Side-chain swaps in a nanobody directed at a HicB-like antitoxin domain

The nanobody covered one face of a long, acid-rich helix, the edge of a neighbouring strand and part of the C-terminal tail of its target, a HicB-like antitoxin domain-containing protein from Bacillota. All structures and binding effects described here were predicted by computation, and none was measured.

Target sequence: MKKLLYPACFYPCEEQEGYTVVVPDLPGCVTQGKSLIDAIGMAVDAASGWVLDEMEDGKPIPPASKIEDVQADERPGGFVKLIELDADALRPAE

Starting nanobody sequence: QVQLVESGGGMVQPGGSLRLSCAASGFTFSIYFSHWVRRAPGKGPEWVSTISGIRGSTYYADSVKGRFTISRDNAKNTLYLQMNSLKPEDTALYYCAKSRGFIPGDLSYIDYWGQGTQVTVSS

Folding the sequences together gives this model.
Amino acid sequence: MKKLLYPACFYPCEEQEGYTVVVPDLPGCVTQGKSLIDAIGMAVDAASGWVLDEMEDGKPIPPASKIEDVQADERPGGFVKLIELDADALRPAE
Amino acid sequence: QVQLVESGGGMVQPGGSLRLSCAASGFTFSIYFSHWVRRAPGKGPEWVSTISGIRGSTYYADSVKGRFTISRDNAKNTLYLQMNSLKPEDTALYYCAKSRGFIPGDLSYIDYWGQGTQVTVSS
Repeated sequence: MKKLLYPACFYPCEEQEGYTVVVPDLPGCVTQGKSLIDAIGMAVDAASGWVLDEMEDGKPIPPASKIEDVQADERPGGFVKLIELDADALRPAE
Repeated sequence: QVQLVESGGGMVQPGGSLRLSCAASGFTFSIYFSHWVRRAPGKGPEWVSTISGIRGSTYYADSVKGRFTISRDNAKNTLYLQMNSLKPEDTALYYCAKSRGFIPGDLSYIDYWGQGTQVTVSS
């Protein structure tokens, strides 16, 4: 099974602990977590759901950008991490 | 066709409890963020709570934290809101909603809204 890896931009929340996460290759895929570990998991959750929804509609999956081509510069303190979607978890269980 | 149908609203005295349900159909329930949003009389919508699709992570507005519990049953395609220690300011029309993305307090990501169920907290 080919791995699905997307760069995700993480921005520290200003008024509370946690991070806002944007997946730029998946338009509208935005989430937030209460800690870095939570934000990574939420990003995997949101991106996996995004991709599965598109696949169920018969739409093409956007290609992932290279991590070096992605800049997390929309807000101070941003950084980029690769997230790995679980292609096996995206399979219909039934 | 996407449907979100809320139920369980009613009248209750301060300090009481209610459990709201939202029956989902027409989409893959388990992969979306699910939300409760409320609209008090004369006010705009206020985000109440969210549960993530795959992980089931939960988030609450400060005004309800510790009193309300969001949950879901994926086998029944049903979202729940357990509301305890209800106050008059909780009086509102409560909507079930779904989205692909989620920022606490930001309703611009919501894809679809239900019709709402009325909760009235008064003596």

Residues are numbered sequentially along each chain, without an antibody numbering scheme. Swapped residues belong to the binder, and the partners they touch belong to the target. Each design was made from, and compared with, the current lead, initially the starting sequence.

The first design put serine in place of Gly101, a CDR3 residue that only grazed target Gly28 and Val30. Predicted binding improved, and this became the current lead. Ser101 hydrogen-bonded to the backbone of both residues and packed against Val30, suggesting that a small hydroxyl group suited the strand edge.

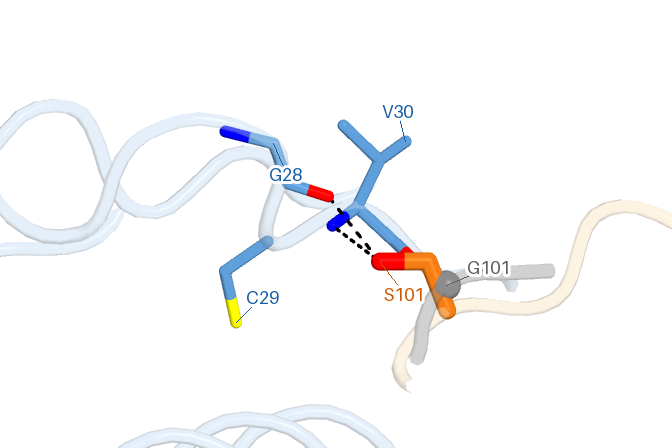
Serine (orange) in place of Gly101 (gray), with target Gly28, Cys29 and Val30 (blue). Each close-up shows one of several predicted models, with close polar atoms joined by dashes; the description keeps to bonds found in a majority of the models.

The next design combined threonine in place of Ile31, methionine in place of Ser52 and histidine in place of Tyr59. Ile31, in CDR1, had touched target Gly49, Leu52 and Asp53. In CDR2, Ser52 and Tyr59 had both rested on Met42 and hydrogen-bonded to Asp45 and Asp38, respectively. The design ranked far worse and was dropped. Those hydrogen bonds disappeared, as did the contact of position 31 with Asp53. Poorer pairing with the helix's acids probably contributed, although the combination could not single out one swap.

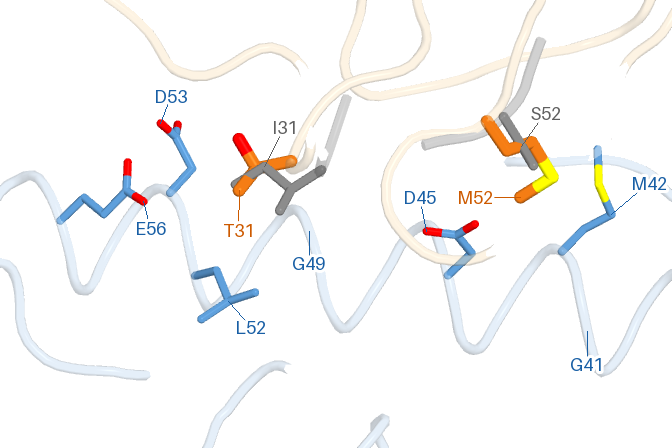
Threonine in place of Ile31 and methionine in place of Ser52, with target Met42, Asp45, Leu52 and Asp53.

Histidine was tried in place of Arg55, a CDR2 residue that formed a salt bridge with target Asp38, touched Gly41 and bonded through its backbone to Asp45. This design was predicted to bind far more tightly and became the current lead. His55 exchanged the salt bridge for a hydrogen bond and added packing against Met42, while CDR1 contacts shifted along the helix. A compact polar ring may have fitted here better than a long charged chain.

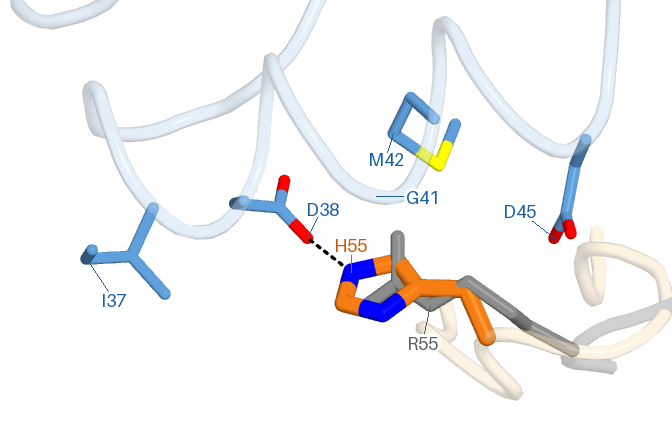
Histidine in place of Arg55, with target Asp38, Gly41, Met42 and Asp45.

Histidine in place of Tyr32, leucine in place of His55 and isoleucine in place of Thr58 came together. Tyr32, in CDR1, had lain across target Gly49, Leu52 and Asp53, hydrogen-bonding to the last; His55 had bonded to Asp38, and the Thr58 backbone to Lys34. Predicted binding was greatly reduced. His32 kept only packing on Asp53, Leu55 could not bond to Asp38, and Ile58 scarcely reached Lys34. Any of these losses could have mattered.

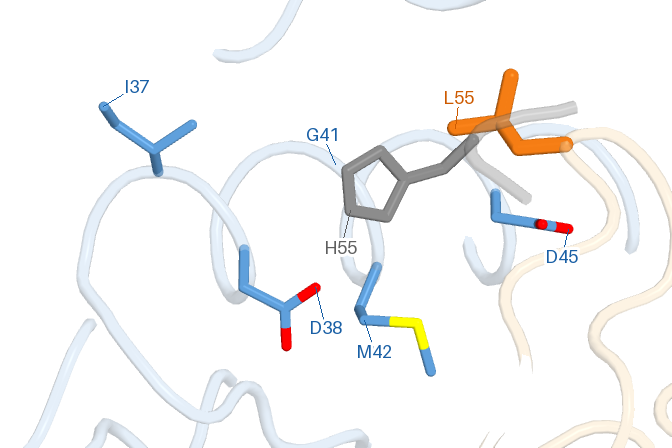
Leucine in place of His55, with target Asp38, Gly41, Met42 and Asp45.

Valine was put in place of Ile31, which by then touched target Ser48, Leu52 and Ala89. The ranking was about the same, and the current lead stood. Val31 kept Ser48 and Leu52, so the reach to Ala89 appeared dispensable.

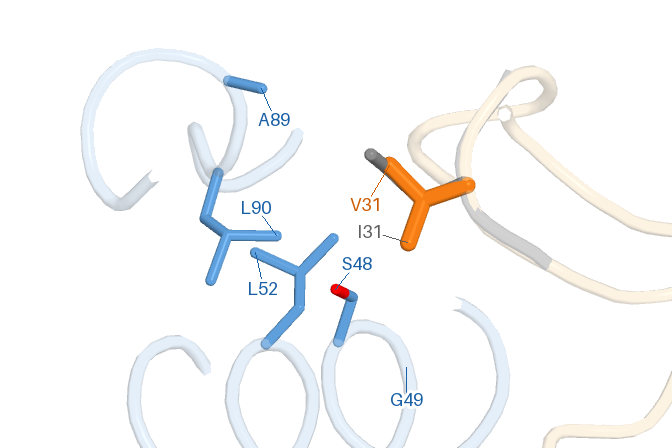
Valine in place of Ile31, with target Ser48, Leu52 and Ala89.

Another design carried isoleucine in place of Arg100, a CDR3 residue that lay against target Gly49 and Trp50 and formed a salt bridge with Asp53. Predicted binding was essentially unchanged, and arginine was retained. Ile100 preserved the packing without the charge, and binder Phe102 gained a backbone bond to Val30. Covering the helix may have mattered more than the salt bridge.

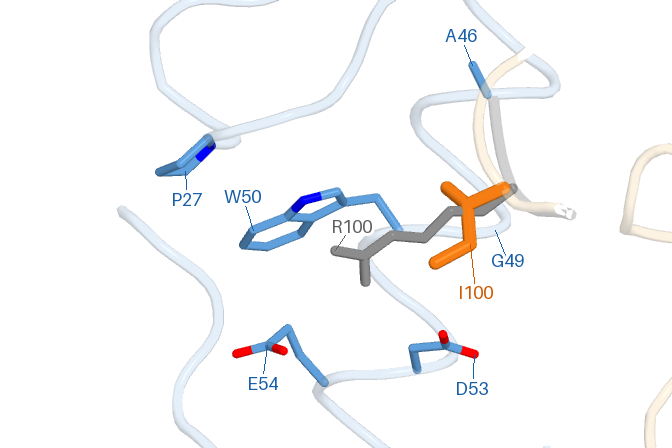
Isoleucine in place of Arg100, with target Gly49, Trp50 and Asp53.

Arginine was introduced in place of Gly53, a CDR2 residue whose backbone hydrogen-bonded to target Asp45. The design ranked far worse. Arg53 kept that bond and reached Ala46 and Gly49, but CDR1 contacts were rearranged, with binder Ile31 leaving Ser48 and binder Tyr32 leaving Gly49. The new contacts may have come at the price of a shifted pose.

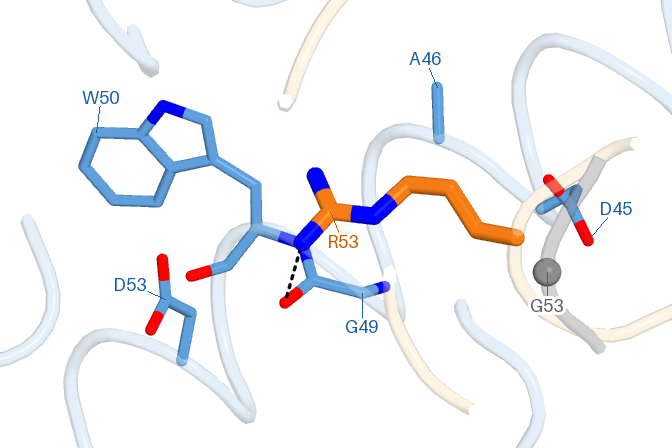
Arginine in place of Gly53, with the earlier binder laid onto the new pose beside target Asp45, Ala46 and Gly49.

Histidine in place of Gly53 altered the same backbone partner of target Asp45. This variant was predicted to bind more weakly. The bond persisted and nothing was added, so the contacts did not explain the decline.

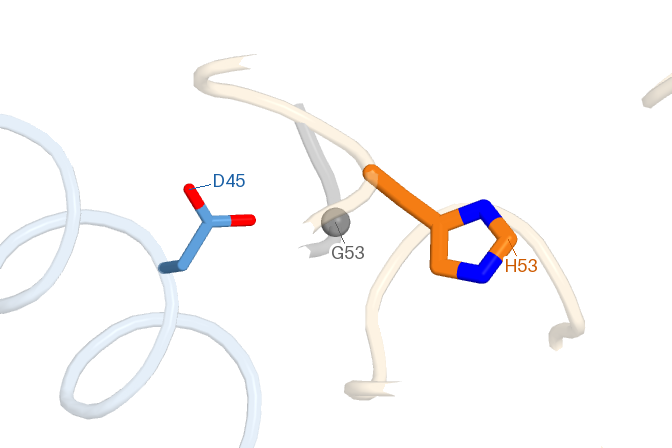
Histidine in place of Gly53, with target Asp45.

Asparagine was tried in place of His55, which bonded to target Asp38 and Asp45 and sat against Gly41 and Met42. Predicted binding was reduced. Asn55 kept the hydrogen bonds but lost Met42, supporting the inference that histidine's packing there was part of its advantage.

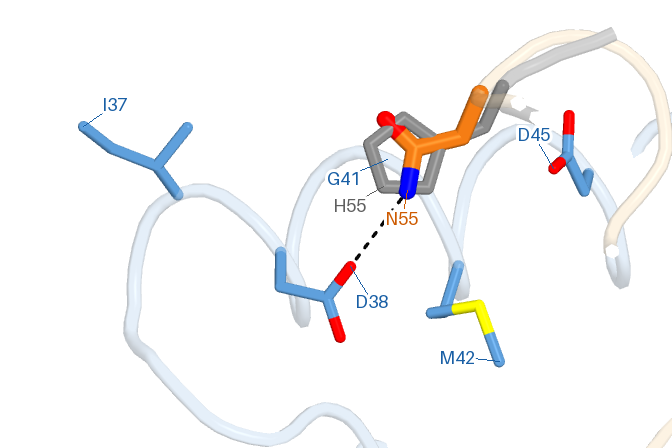
Asparagine in place of His55, with target Asp38, Gly41, Met42 and Asp45.

A further design had arginine in place of Ser101, whose hydroxyl bonded to the backbone of target Gly28 and Val30. It was predicted to bind far more weakly. Arg101 bonded only to Gly28, and was probably too long to sit against the strand as serine had.

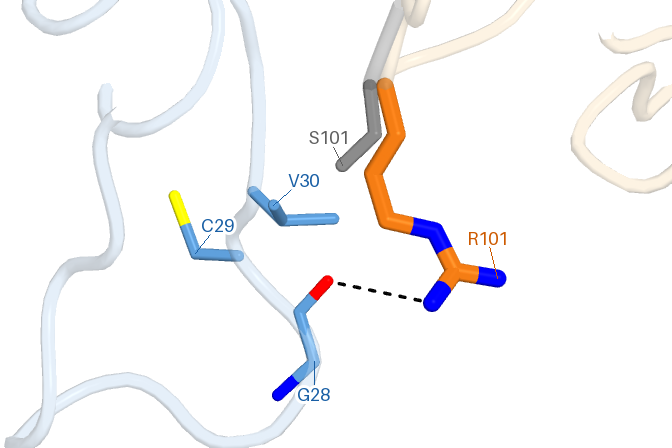
Arginine in place of Ser101, with target Gly28, Cys29 and Val30.

Threonine went in place of Ile54, a CDR2 residue that by then met target Asp45 only through its backbone. Predicted binding stayed about level, and the swap was not kept. Thr54 made the same bond, as expected for a contact that did not involve the side chain.

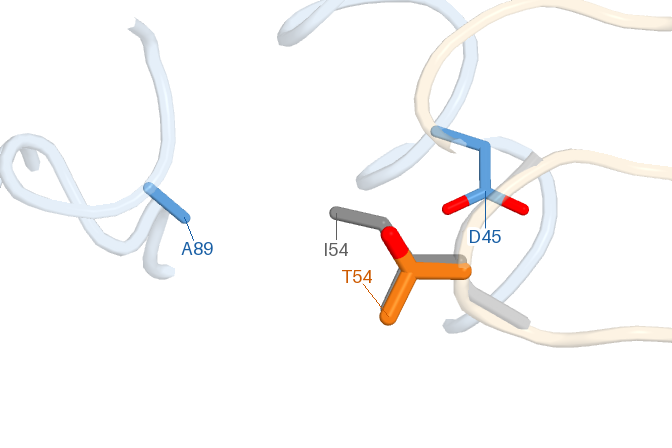
Threonine in place of Ile54, with target Asp45 and Ala89.

Threonine in place of Ile31 was then tested alone, at the contact with target Ser48, Leu52 and Ala89. The design ranked worse. Thr31 retained only Leu52, and neighbouring binder Tyr32 lost its packing on Gly49 and Leu52. Since the similarly sized valine had been tolerated, polarity was the likelier cause.

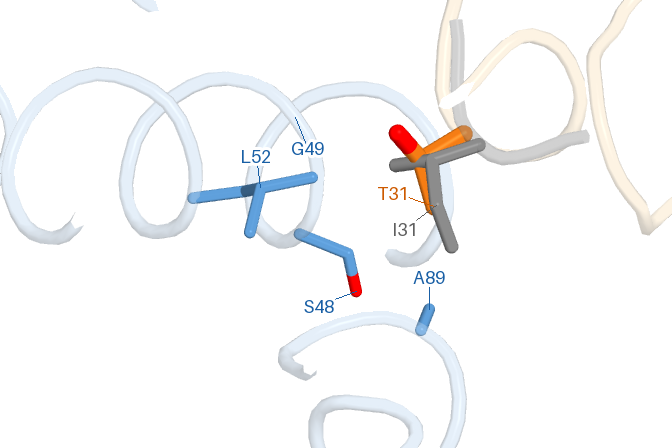
Threonine in place of Ile31, with target Ser48, Leu52 and Ala89.

Asparagine was put in place of Ser52, which touched target Met42 and hydrogen-bonded to Asp45. Predicted binding was sharply reduced. The binder could not be placed reliably, so no new contacts could be read. One possibility was that the site lacked room for anything much larger than serine.

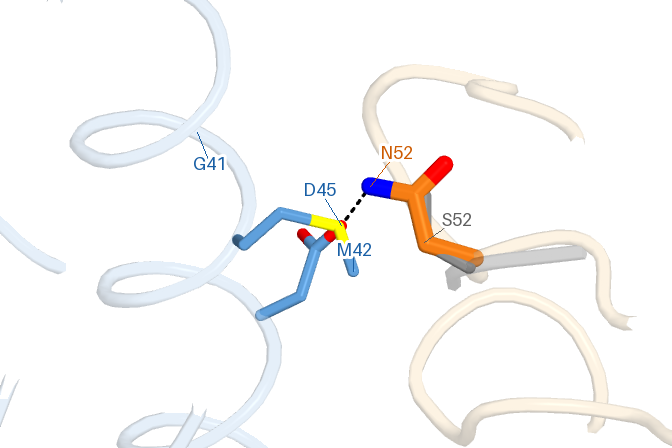
Asparagine in place of Ser52, with target Gly41, Met42 and Asp45.

The next design joined threonine in place of Gly26, glutamate in place of Tyr32 and glycine in place of Ser101. Gly26, in CDR1, had brushed target Ala93, Tyr32 had covered Gly49, Leu52 and Asp53, and Ser101 had bonded to Gly28 and Val30. It ranked far worse. Thr26 found no steady partner, Glu32 brought a negative charge close to Asp53, and Gly101 gave up the serine's bonds. Repulsion and lost bonding were both plausible causes, but could not be separated.

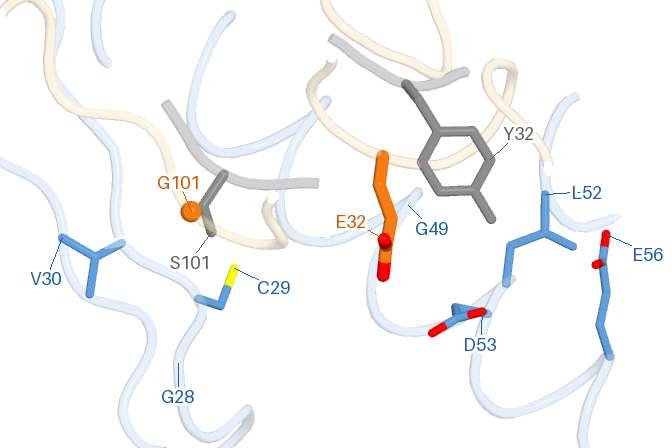
Glutamate in place of Tyr32 and glycine in place of Ser101, with target Gly28, Val30, Leu52 and Asp53.

Arginine in place of Thr28, arginine in place of Ile54 and glutamate in place of Gly56 were also combined. Thr28, in CDR1, had touched target Leu52 and bonded to the backbone of Arg91 and Ala93. In CDR2, the Ile54 backbone had bonded to Asp45, which Gly56 only skimmed. Predicted binding improved, making this the current lead. Arg28 kept Leu52 and Arg91, Arg54 added a salt bridge to Asp86, and Glu56 remained marginal. The salt bridge was a plausible source of the gain, although no swap was tested alone.

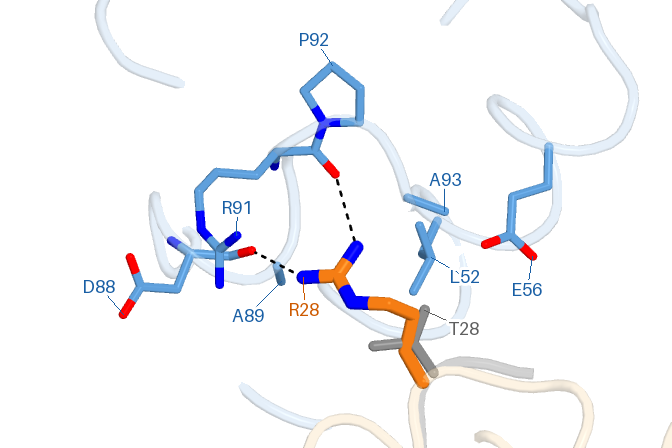
Arginine in place of Thr28, with target Leu52, Glu56, Arg91 and Ala93.

On this background, methionine was put in place of Gly53, still bonded through its backbone to target Asp45. The design ranked about the same, and glycine stayed. Met53 kept the bond and packed against Asp45, while gains and losses elsewhere, mostly in CDR1, may have balanced. Size alone therefore seemed not to explain the arginine and histidine results, though those came from an earlier lead.

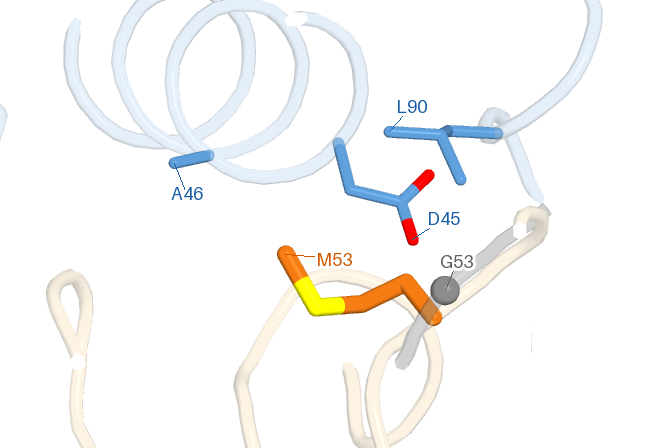
Methionine in place of Gly53, with target Asp45, Ala46 and Leu90.

Methionine in place of Ser52 was examined alone, where serine touched target Met42 and bonded to Asp45. The variant was predicted to bind far more weakly. Met52 touched both residues without the hydrogen bond, and binder His55 lost its bond to the Asp38 backbone. Together with the asparagine result, this suggested a need for both small size and hydrogen bonding.

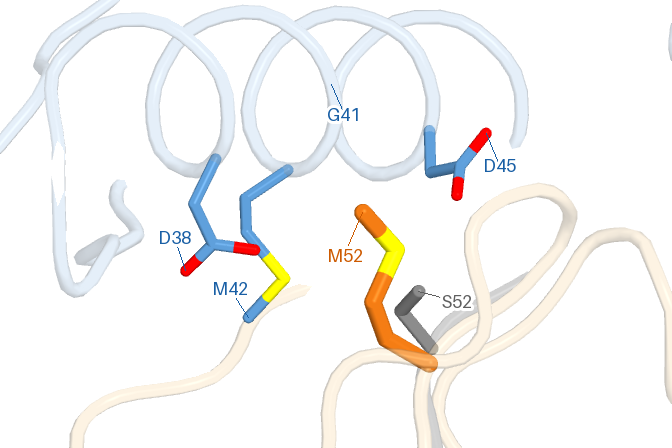
Methionine in place of Ser52, with target Asp38, Met42 and Asp45.

Another design carried glutamine in place of Tyr32, methionine in place of His55 and glutamine in place of Phe102. Tyr32 had covered the helix around target Asp53, and His55 had engaged Asp38, Gly41, Met42 and Asp45. Phe102, in CDR3, had rested on Met42 while its backbone bonded to target Thr31 and Gln32. The design ranked far worse. No trustworthy pose emerged, so the removal of these rings could only be suspected collectively.

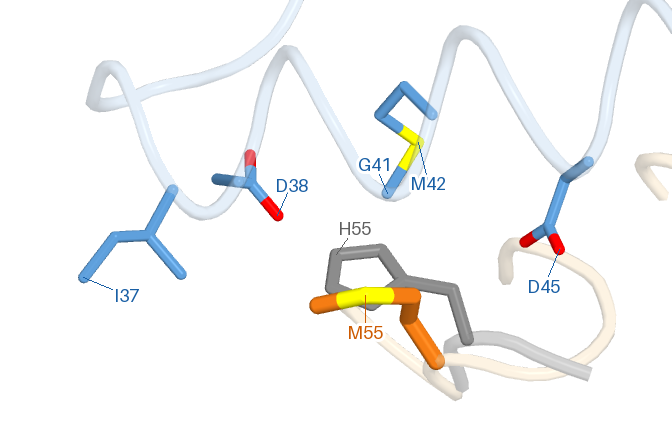
Methionine in place of His55, with target Asp38, Gly41, Met42 and Asp45.

The best design overall carried Arg28, Arg54, His55, Glu56 and Ser101. It ranked far better than the start, and its interface was modelled with confidence.

Its sequence was: QVQLVESGGGMVQPGGSLRLSCAASGFRFSIYFSHWVRRAPGKGPEWVSTISGRHESTYYADSVKGRFTISRDNAKNTLYLQMNSLKPEDTALYYCAKSRSFIPGDLSYIDYWGQGTQVTVSS

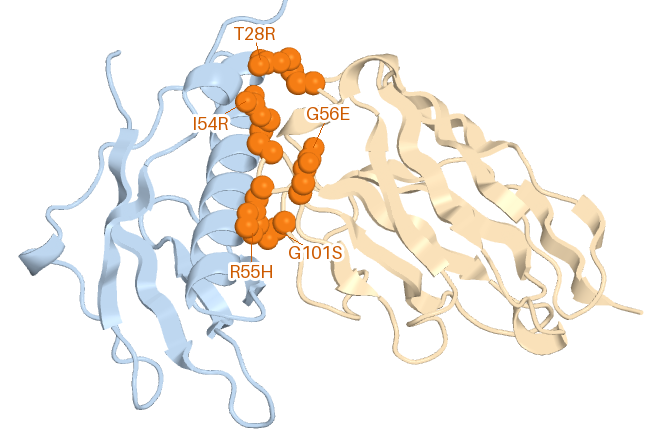
The final complex, with the target in pale blue, the binder in pale orange and side chains that differ from the start as orange spheres.

The predictions favored a binder whose CDR2 fitted closely around target Asp38, Met42 and Asp45. That meant a small hydrogen-bonding serine at binder position 52 and a histidine at 55 that could both bond and pack, supported by Tyr59 and by backbone bonds from positions 53 to 55. In CDR1 they favored a branched nonpolar residue at 31, against target Ser48 and Leu52, with tyrosine retained at 32. In CDR3 they favored serine at 101, bonding to the strand edge alongside the backbone of Phe102. Binder Tyr32, Tyr59 and Phe102 were changed only in combinations, so their individual importance remained an inference.

Binder position 100 accepted either arginine or isoleucine over target Gly49 and Trp50. Position 54 was also permissive, and arginine there reached target Asp86 as part of a favorable combination. The predictions argued against larger side chains at binder positions 52 and 101, a polar residue at 31, arginine or histidine at 53 and, less certainly, an acid at 32 facing target Asp53. Despite the acidic surface, added positive charge was no general route to tighter predicted binding, and local fit appeared to count for more.